Side-chain replacements in a minibinder against a Pirellulaceae receiver domain

The surface that the binder covers is largely helical, a stretch of nonpolar side chains with aspartates at one end, polar residues at the other and a loop alongside. It belongs to a Pirellulaceae protein containing the receiver domain of a signal transduction response regulator. Both the structures and the binding outcomes here are computed, not measured.

Target sequence: MSSKFEVLSAEDDPDIQFAIEIVLTQAGYGVTKVSNGRELLHVAGATRPDMILLDLRMPIVSGQEALAILKEDVATESIPVVVLSASPGDCASMLDQGADFFFSKPFESQALLDAVDACKNKSDFH

Starting binder, 65 residues: NEEEQEELRLLVKAYFIVKQYDDIILEQIKEGDEDGDEVIEVYEFFRKLLEILKKLIIKARKELQ

This is the structural model for those sequences.
């Protein structure tokens, strides 16, 4: 039984989260949505998504704090993380902290799809 | 069908574009650098446009299911 490539999307802006869900589901990906870093950490451990789409600015636990925790935990460290930030200056820092990809807001739907596809292809080849 | 899929794609593209401007305008409101009434009116216009686009996207998605 084949399963969808599952994306866990952590985004507290409901307008952006809506757009992310529509774009990814139309492309055939599964999407699970969370709106803060605490929920992200819980769901990532419980469901083991194929990748995480992570917004840096979230309440409760920030995206930067969540990234560090995800990459320190054996259960989640191997999950590819794509970081979204309104600040392009965050790119080098997030990649150094273990993010697999980074792109800035605002973004086009094709950029989102390209990032997810890159994560899918990377997992296929190690 | 292909026409319905293309319509959905265009609606989503429009939604992203409008959201981009909505975010820029919101930043201007937070900074307080503009005449508050004029900037708020433009923001409310983009909020209405996002709501219309969201409804159209939801409807178009149902028709493809």
């Amino acid at each position: 039984m084949s399963s969808k490539f599952e994306v866990l999307s952590a985004e507290d802006d409901p307008d952006i989260q809506f757009a992310i869900e529509i774009v990814l589901t139309q492309a055939g990906y599964g999407v699970t949505k969370v709106s803060n870093g605490r929920e992200l950490l819980h769901v990532a451990g419980a469901t083991r998504p194929d990748m995480i789409l992570l917004d840096l600015r979230m309440p409760i636990v920030s995206g930067q704090e969540a990234l560090a925790i995800l990459k320190e935990d054996v259960a989640t460290e191997s999950i590819p993380v794509v970081v979204l930030s309104a600040s392009p200056g965050d790119c080098a820092s997030m990649l150094d902290q273990g993010a697999d990809f980074f792109f800035s807001k605002p973004f086009e739907s094709q950029a989102l799809l390209d990032a997810v596809d890159a994560c899918k292809n990377k997992s296929d080849f190690h | 069908n292909e026409e319905e899929q293309e319509e959905l794609r265009l609606l989503v593209k429009a939604y992203f574009i409008v959201k981009q401007y909505d975010d820029i305008i919101l930043e201007q409101i937070k900074e307080g650098d503009e005449d508050g009434d004029e900037v708020i009116e433009v923001y409310e216009f983009f909020r209405k446009l996002l709501e219309i686009l969201k409804k159209l996207i939801i409807k178009a998605r149902k028709e493809l299911q």

The binder meets the target with two helices. Its first helix presents L8, Y15, F16, K19, Q20 and D23, and its second presents R47, K54, I57, I58 and R61. Each mutant is made from and compared with the template, meaning the best design so far, which at first is the starting binder.

R47I, in the binder's second helix, is predicted to leave binding about unchanged. The arginine forms a salt bridge with target D15, whereas the isoleucine makes no lasting contact. Binder I57 also loses touch with target I22, and binder R61 loses its hydrogen bond to target T25. The salt bridge seems dispensable, perhaps because binder K19 and K54 pair with the same aspartate. The template keeps R47.

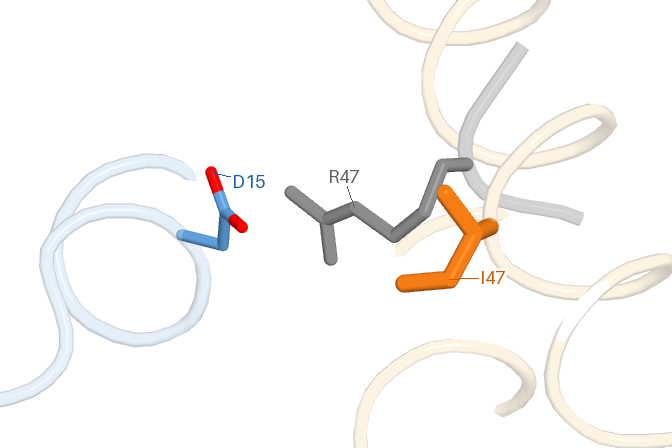
R47I near target D15, with the old side chain in gray, the new one in orange and target residues in blue. Here and below, any dashes link polar atoms that lie close in one sampled model; a bond that most other predictions lack is treated as absent in the text.

K54I, further along that helix, is predicted to diminish binding. The lysine pairs with target D15 and lies against target F18, making use of both its charged tip and its hydrocarbon stem. With isoleucine, the binder cannot be placed reliably on the target, so there are no new contacts to read. A shorter, uncharged side chain may be a poor match for a spot between an acid and an aromatic ring. K54 stays.

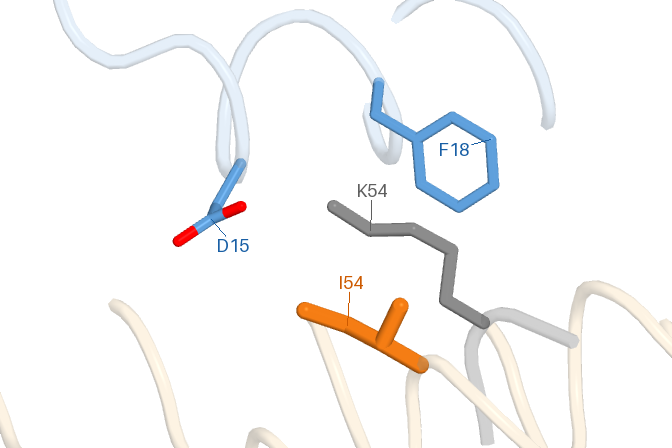
K54I with target D15 and F18.

For K19R, in the binder's first helix, the predicted effect is negative. The lysine forms salt bridges with target D13 and D15 and rests against target D15 and I16. Arginine preserves the charge, yet the modelled complex becomes too uncertain to interpret. Charge alone is apparently not enough here, and the lysine is retained.

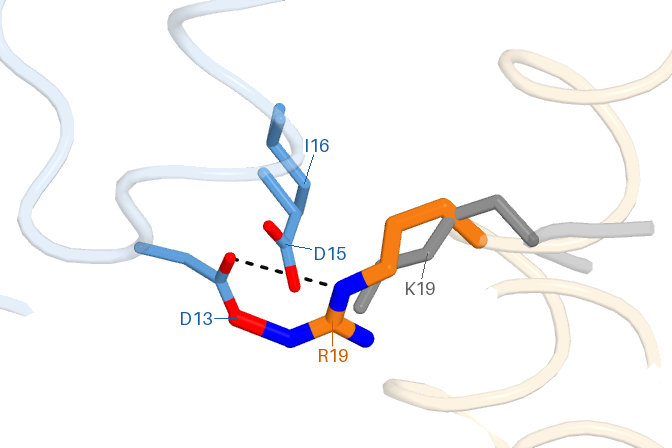
K19R with target D13, D15 and I16.

F16L, also in the first helix, is predicted to boost binding greatly. The phenylalanine touches target A19, F107 and S109, where a helix and the neighbouring loop come together. Leucine keeps the nonpolar contacts with A19 and F107 and no longer reaches S109. Since the gain comes without a new partner, a plausible reading is that leucine fits this space more comfortably than a broad, rigid ring. This mutant becomes the template.

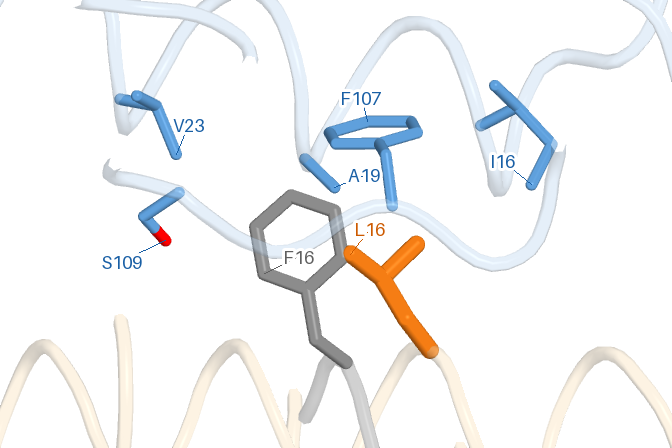
F16L among target I16, A19, V23, F107 and S109.

R61F, toward the end of the second helix, is expected to help. The arginine contacts target I22 and hydrogen-bonds to target T25. Phenylalanine gives up that bond but lies across target I22, T25 and Q26, and binder L8 now reaches I22 as well. Covering the isoleucine and the carbon atoms of its polar neighbours is probably worth more than a hydrogen bond that water can also supply. The template now carries F16L and R61F.

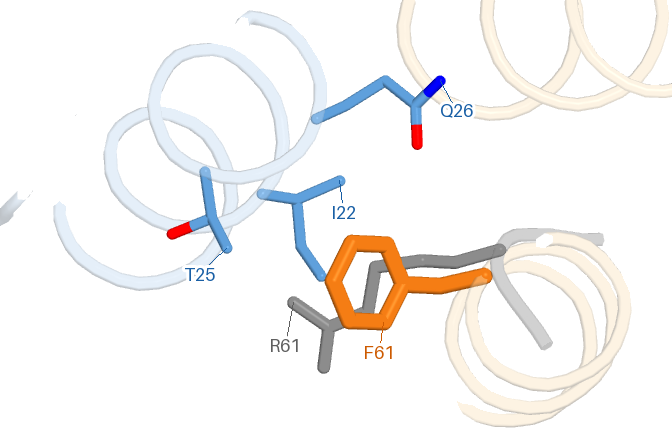
R61F with target I22, T25 and Q26.

The L16V mutant is expected to be a weaker binder. Where leucine touches target A19 and F107, valine touches only target P106. Nearby, binder Y15 trades a hydrogen bond with the backbone of target D15 for one with its side chain. Valine is shorter and branches right next to the backbone, which likely keeps it from filling the space that leucine occupies. L16 remains.

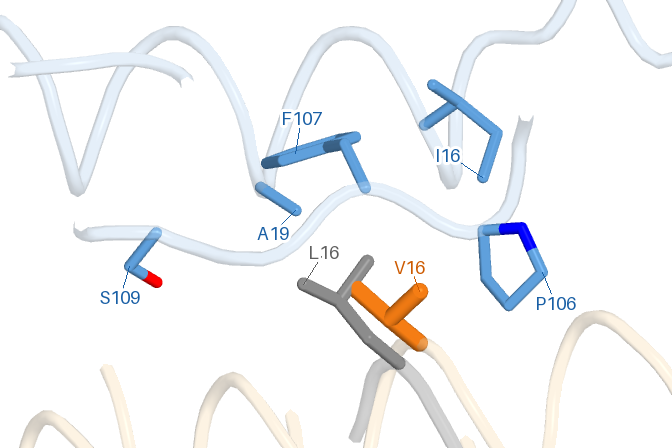
L16V among target I16, A19, P106, F107 and S109.

L50I, in the second helix, has a neutral predicted effect. Both side chains only graze target D15, so the change of shape takes place at the margin of the interface. Binder K54, which in the current template contacts only target F18, regains its salt bridge to D15 with no evident benefit. The replacement is not carried forward.

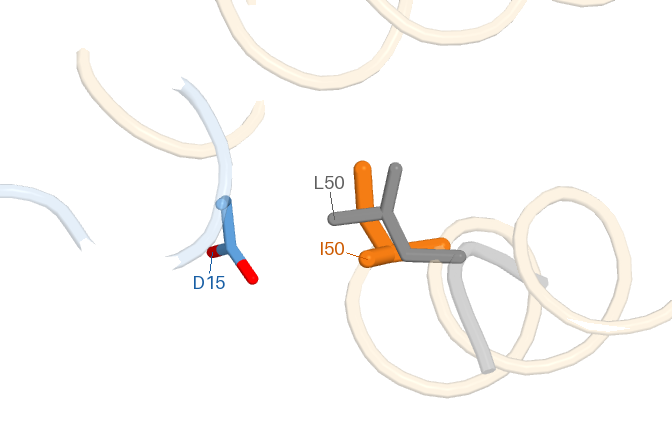
L50I beside target D15.

K54Y is expected to hurt badly. Tyrosine lies against target F18 just as the lysine does. Elsewhere, binder Y15 gains a hydrogen bond to the side chain of target D15, and binder D22 is no longer close to that like-charged residue. These changes do not account for the loss. Taken with K54I, the result suggests that lysine's flexibility or its positive charge near an acidic patch matters, even without a direct salt bridge. The template is unchanged.

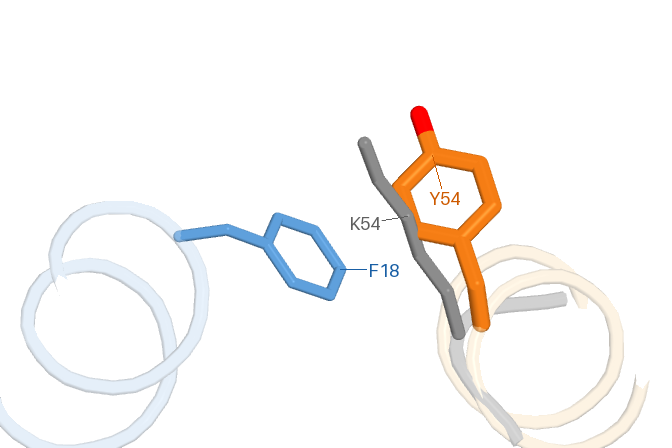
K54Y beside target F18.

With L16I, the predicted effect is strongly negative. Isoleucine keeps leucine's contact with target F107 but misses target A19, and binder L8 comes away from target I22. The two side chains are isomers, which points to shape as the cause. Like valine, isoleucine branches at its first side-chain carbon, and neither reaches A19. Leucine stays in place.

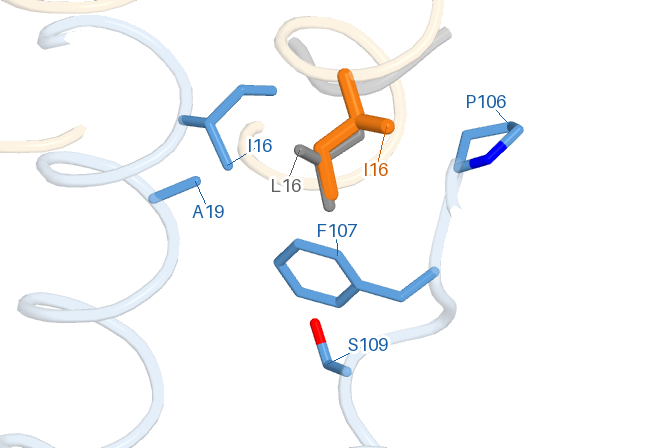
L16I among target I16, A19, P106, F107 and S109.

L8E, early in the first helix, is predicted to diminish binding sharply. The leucine sits against target I22 and Q26, while the glutamate version yields no dependable binding arrangement. A carboxylate is costly to pull out of water, and neither of those target residues offers a positive charge in return, which may be the reason. L8 is kept.

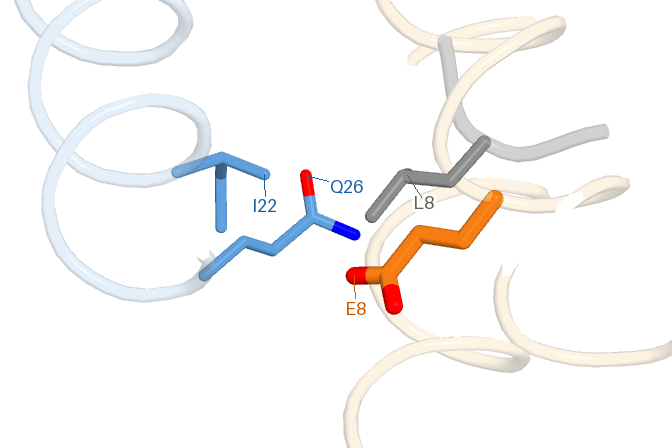
L8E with target I22 and Q26.

K19R, now made on the template containing L16 and F61, is again expected to hurt. This time the contacts can be read. Arginine maintains the salt bridges to target D13 and D15 but loses the lysine's contact with target I16, and the hydrogen bond from binder Y15 moves from the backbone of D15 to its side chain. The slimmer lysine seems better able to reach the acids while staying against the isoleucine, and it remains in the template.

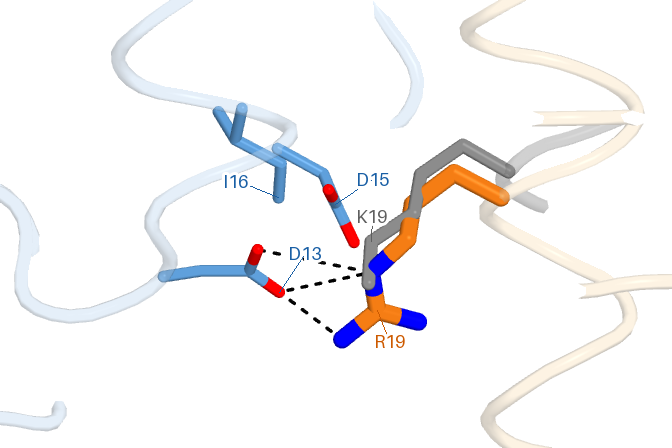
K19R and the target residues D13, D15 and I16.

The second-helix mutant I57F is expected to be a much weaker binder. Phenylalanine touches target F18 and I22, as isoleucine does, but the binder shifts on the target. Binder V12 meets target A19, binder I17 meets target E108, and binder Q20 hydrogen-bonds to the backbone of target F107. Meanwhile, binder Y15 loses target F18 and its bond to the D15 backbone, and binder K19 no longer rests against D15. The ring appears too bulky for this site, and the new contacts evidently do not make up for those it disturbs. I57 is retained.

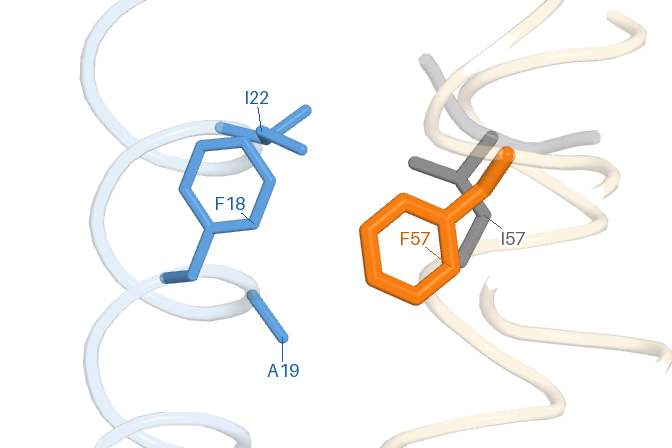
I57F with target F18, A19 and I22.

K54V is predicted to diminish binding severely. The lysine lies along target F18, whereas with valine no trustworthy placement of the binder emerges. Isoleucine, tyrosine and valine differ in size and shape, but all lack lysine's charge and long, flexible chain, and these results cannot separate the two properties. The template keeps K54.

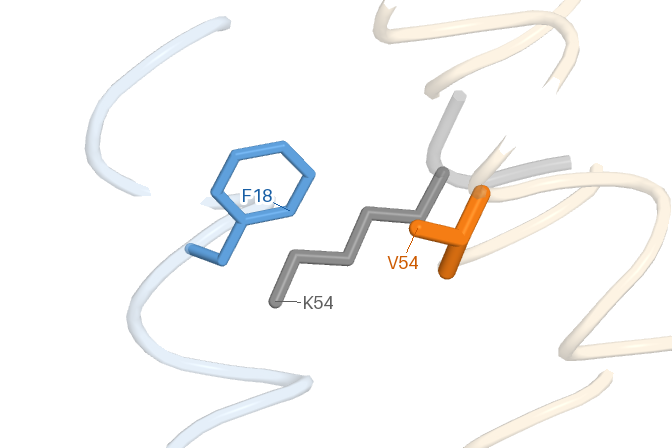
K54V beside target F18.

For L8S, the predicted effect is heavily negative. Serine hydrogen-bonds to target Q26 but gives up leucine's nonpolar contact with target I22. Binder V12 now touches I22, binder L16 reaches target S109, binder Y15 bonds to the side chain of target D15 in place of its backbone, and binder D22 moves away from D15. Together with L8E, this suggests that position 8 needs hydrophobic bulk, for which a hydrogen bond is a poor substitute. The leucine stays.

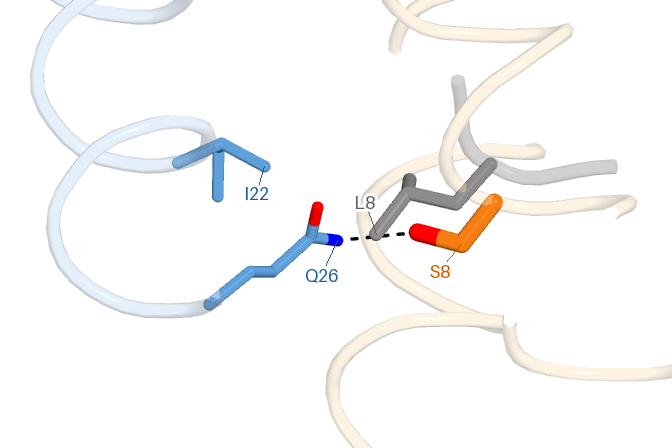
L8S with target I22 and Q26.

Q20L, in the first helix, is expected neither to help nor to hurt appreciably. Glutamine and leucine both rest on target P106, and the mutant adds a contact between binder K13 and target E108. This edge of the site seems to accept a polar or a nonpolar side chain of similar size. Q20 remains in the template.

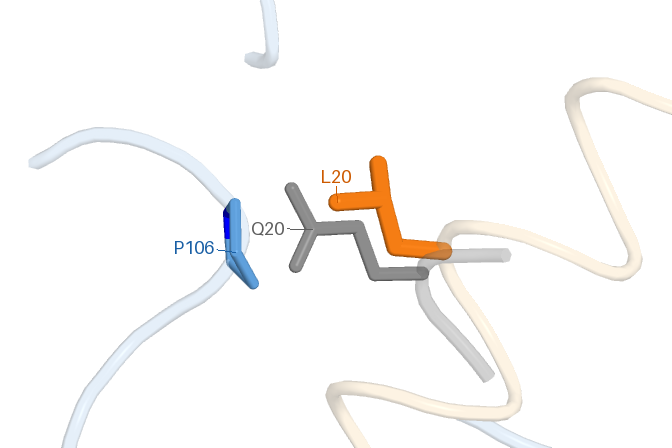
Q20L beside target P106.

I57A is expected to hurt considerably. The isoleucine spans target F18 and I22, but alanine reaches only F18. Binder V12 picks up target A19 and I22, binder Y15 switches its hydrogen bond from the backbone of target D15 to the side chain, and binder D22 draws away from D15. Binder K19 also loses its salt bridge to that aspartate. With alanine apparently too small and phenylalanine too large, position 57 looks closely constrained in size, and I57 is kept.

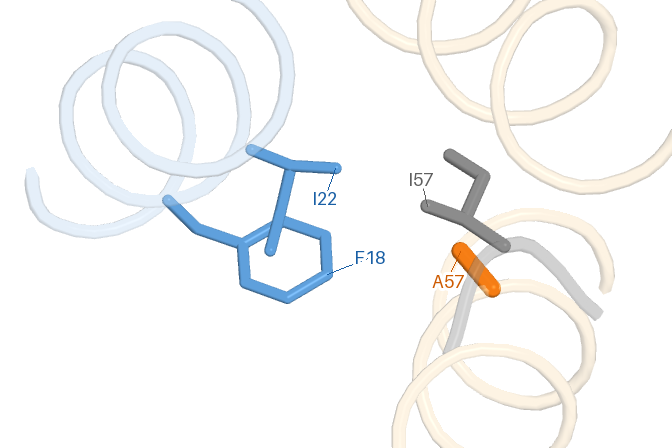
I57A with target F18 and I22.

The best design overall is the starting binder with F16L and R61F. It is expected to be a much stronger binder than the start, and its interface is modelled with confidence.

Final binder: NEEEQEELRLLVKAYLIVKQYDDIILEQIKEGDEDGDEVIEVYEFFRKLLEILKKLIIKAFKELQ

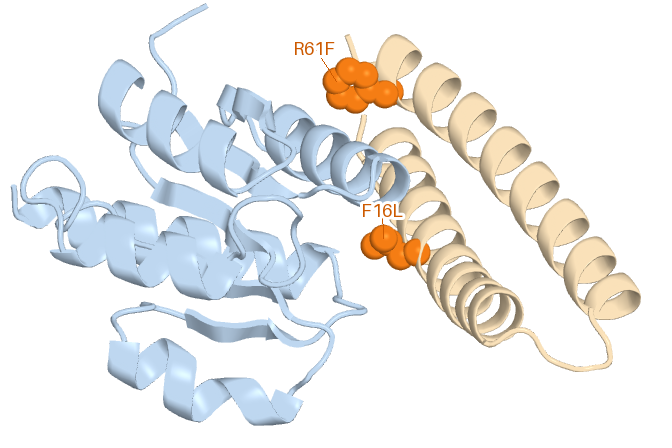
The whole final complex, with the target in pale blue, the binder in pale orange and the side chains that differ from the start as orange spheres.

The predictions favor a binder that covers target F18, A19, I22 and F107 with well-fitted nonpolar side chains. That means leucine at binder position 16 against target A19 and F107, isoleucine at 57 across target F18 and I22, and leucine at 8 with phenylalanine at 61 over target I22 and Q26. Binder Y15, I58 and L64 add to this surface, though their importance is untested. Toward the acidic end, lysine is favored at binder position 19, where it joins target D13, D15 and I16, and at 54, beside target F18. Binder positions 20, 47 and 50 each tolerate the replacement tried. The predictions argue against an aromatic ring or early branching at 16, a much larger or smaller side chain at 57, a small polar or acidic residue at 8, arginine at 19, and exchanging the lysine at 54 for an uncharged aliphatic or aromatic residue.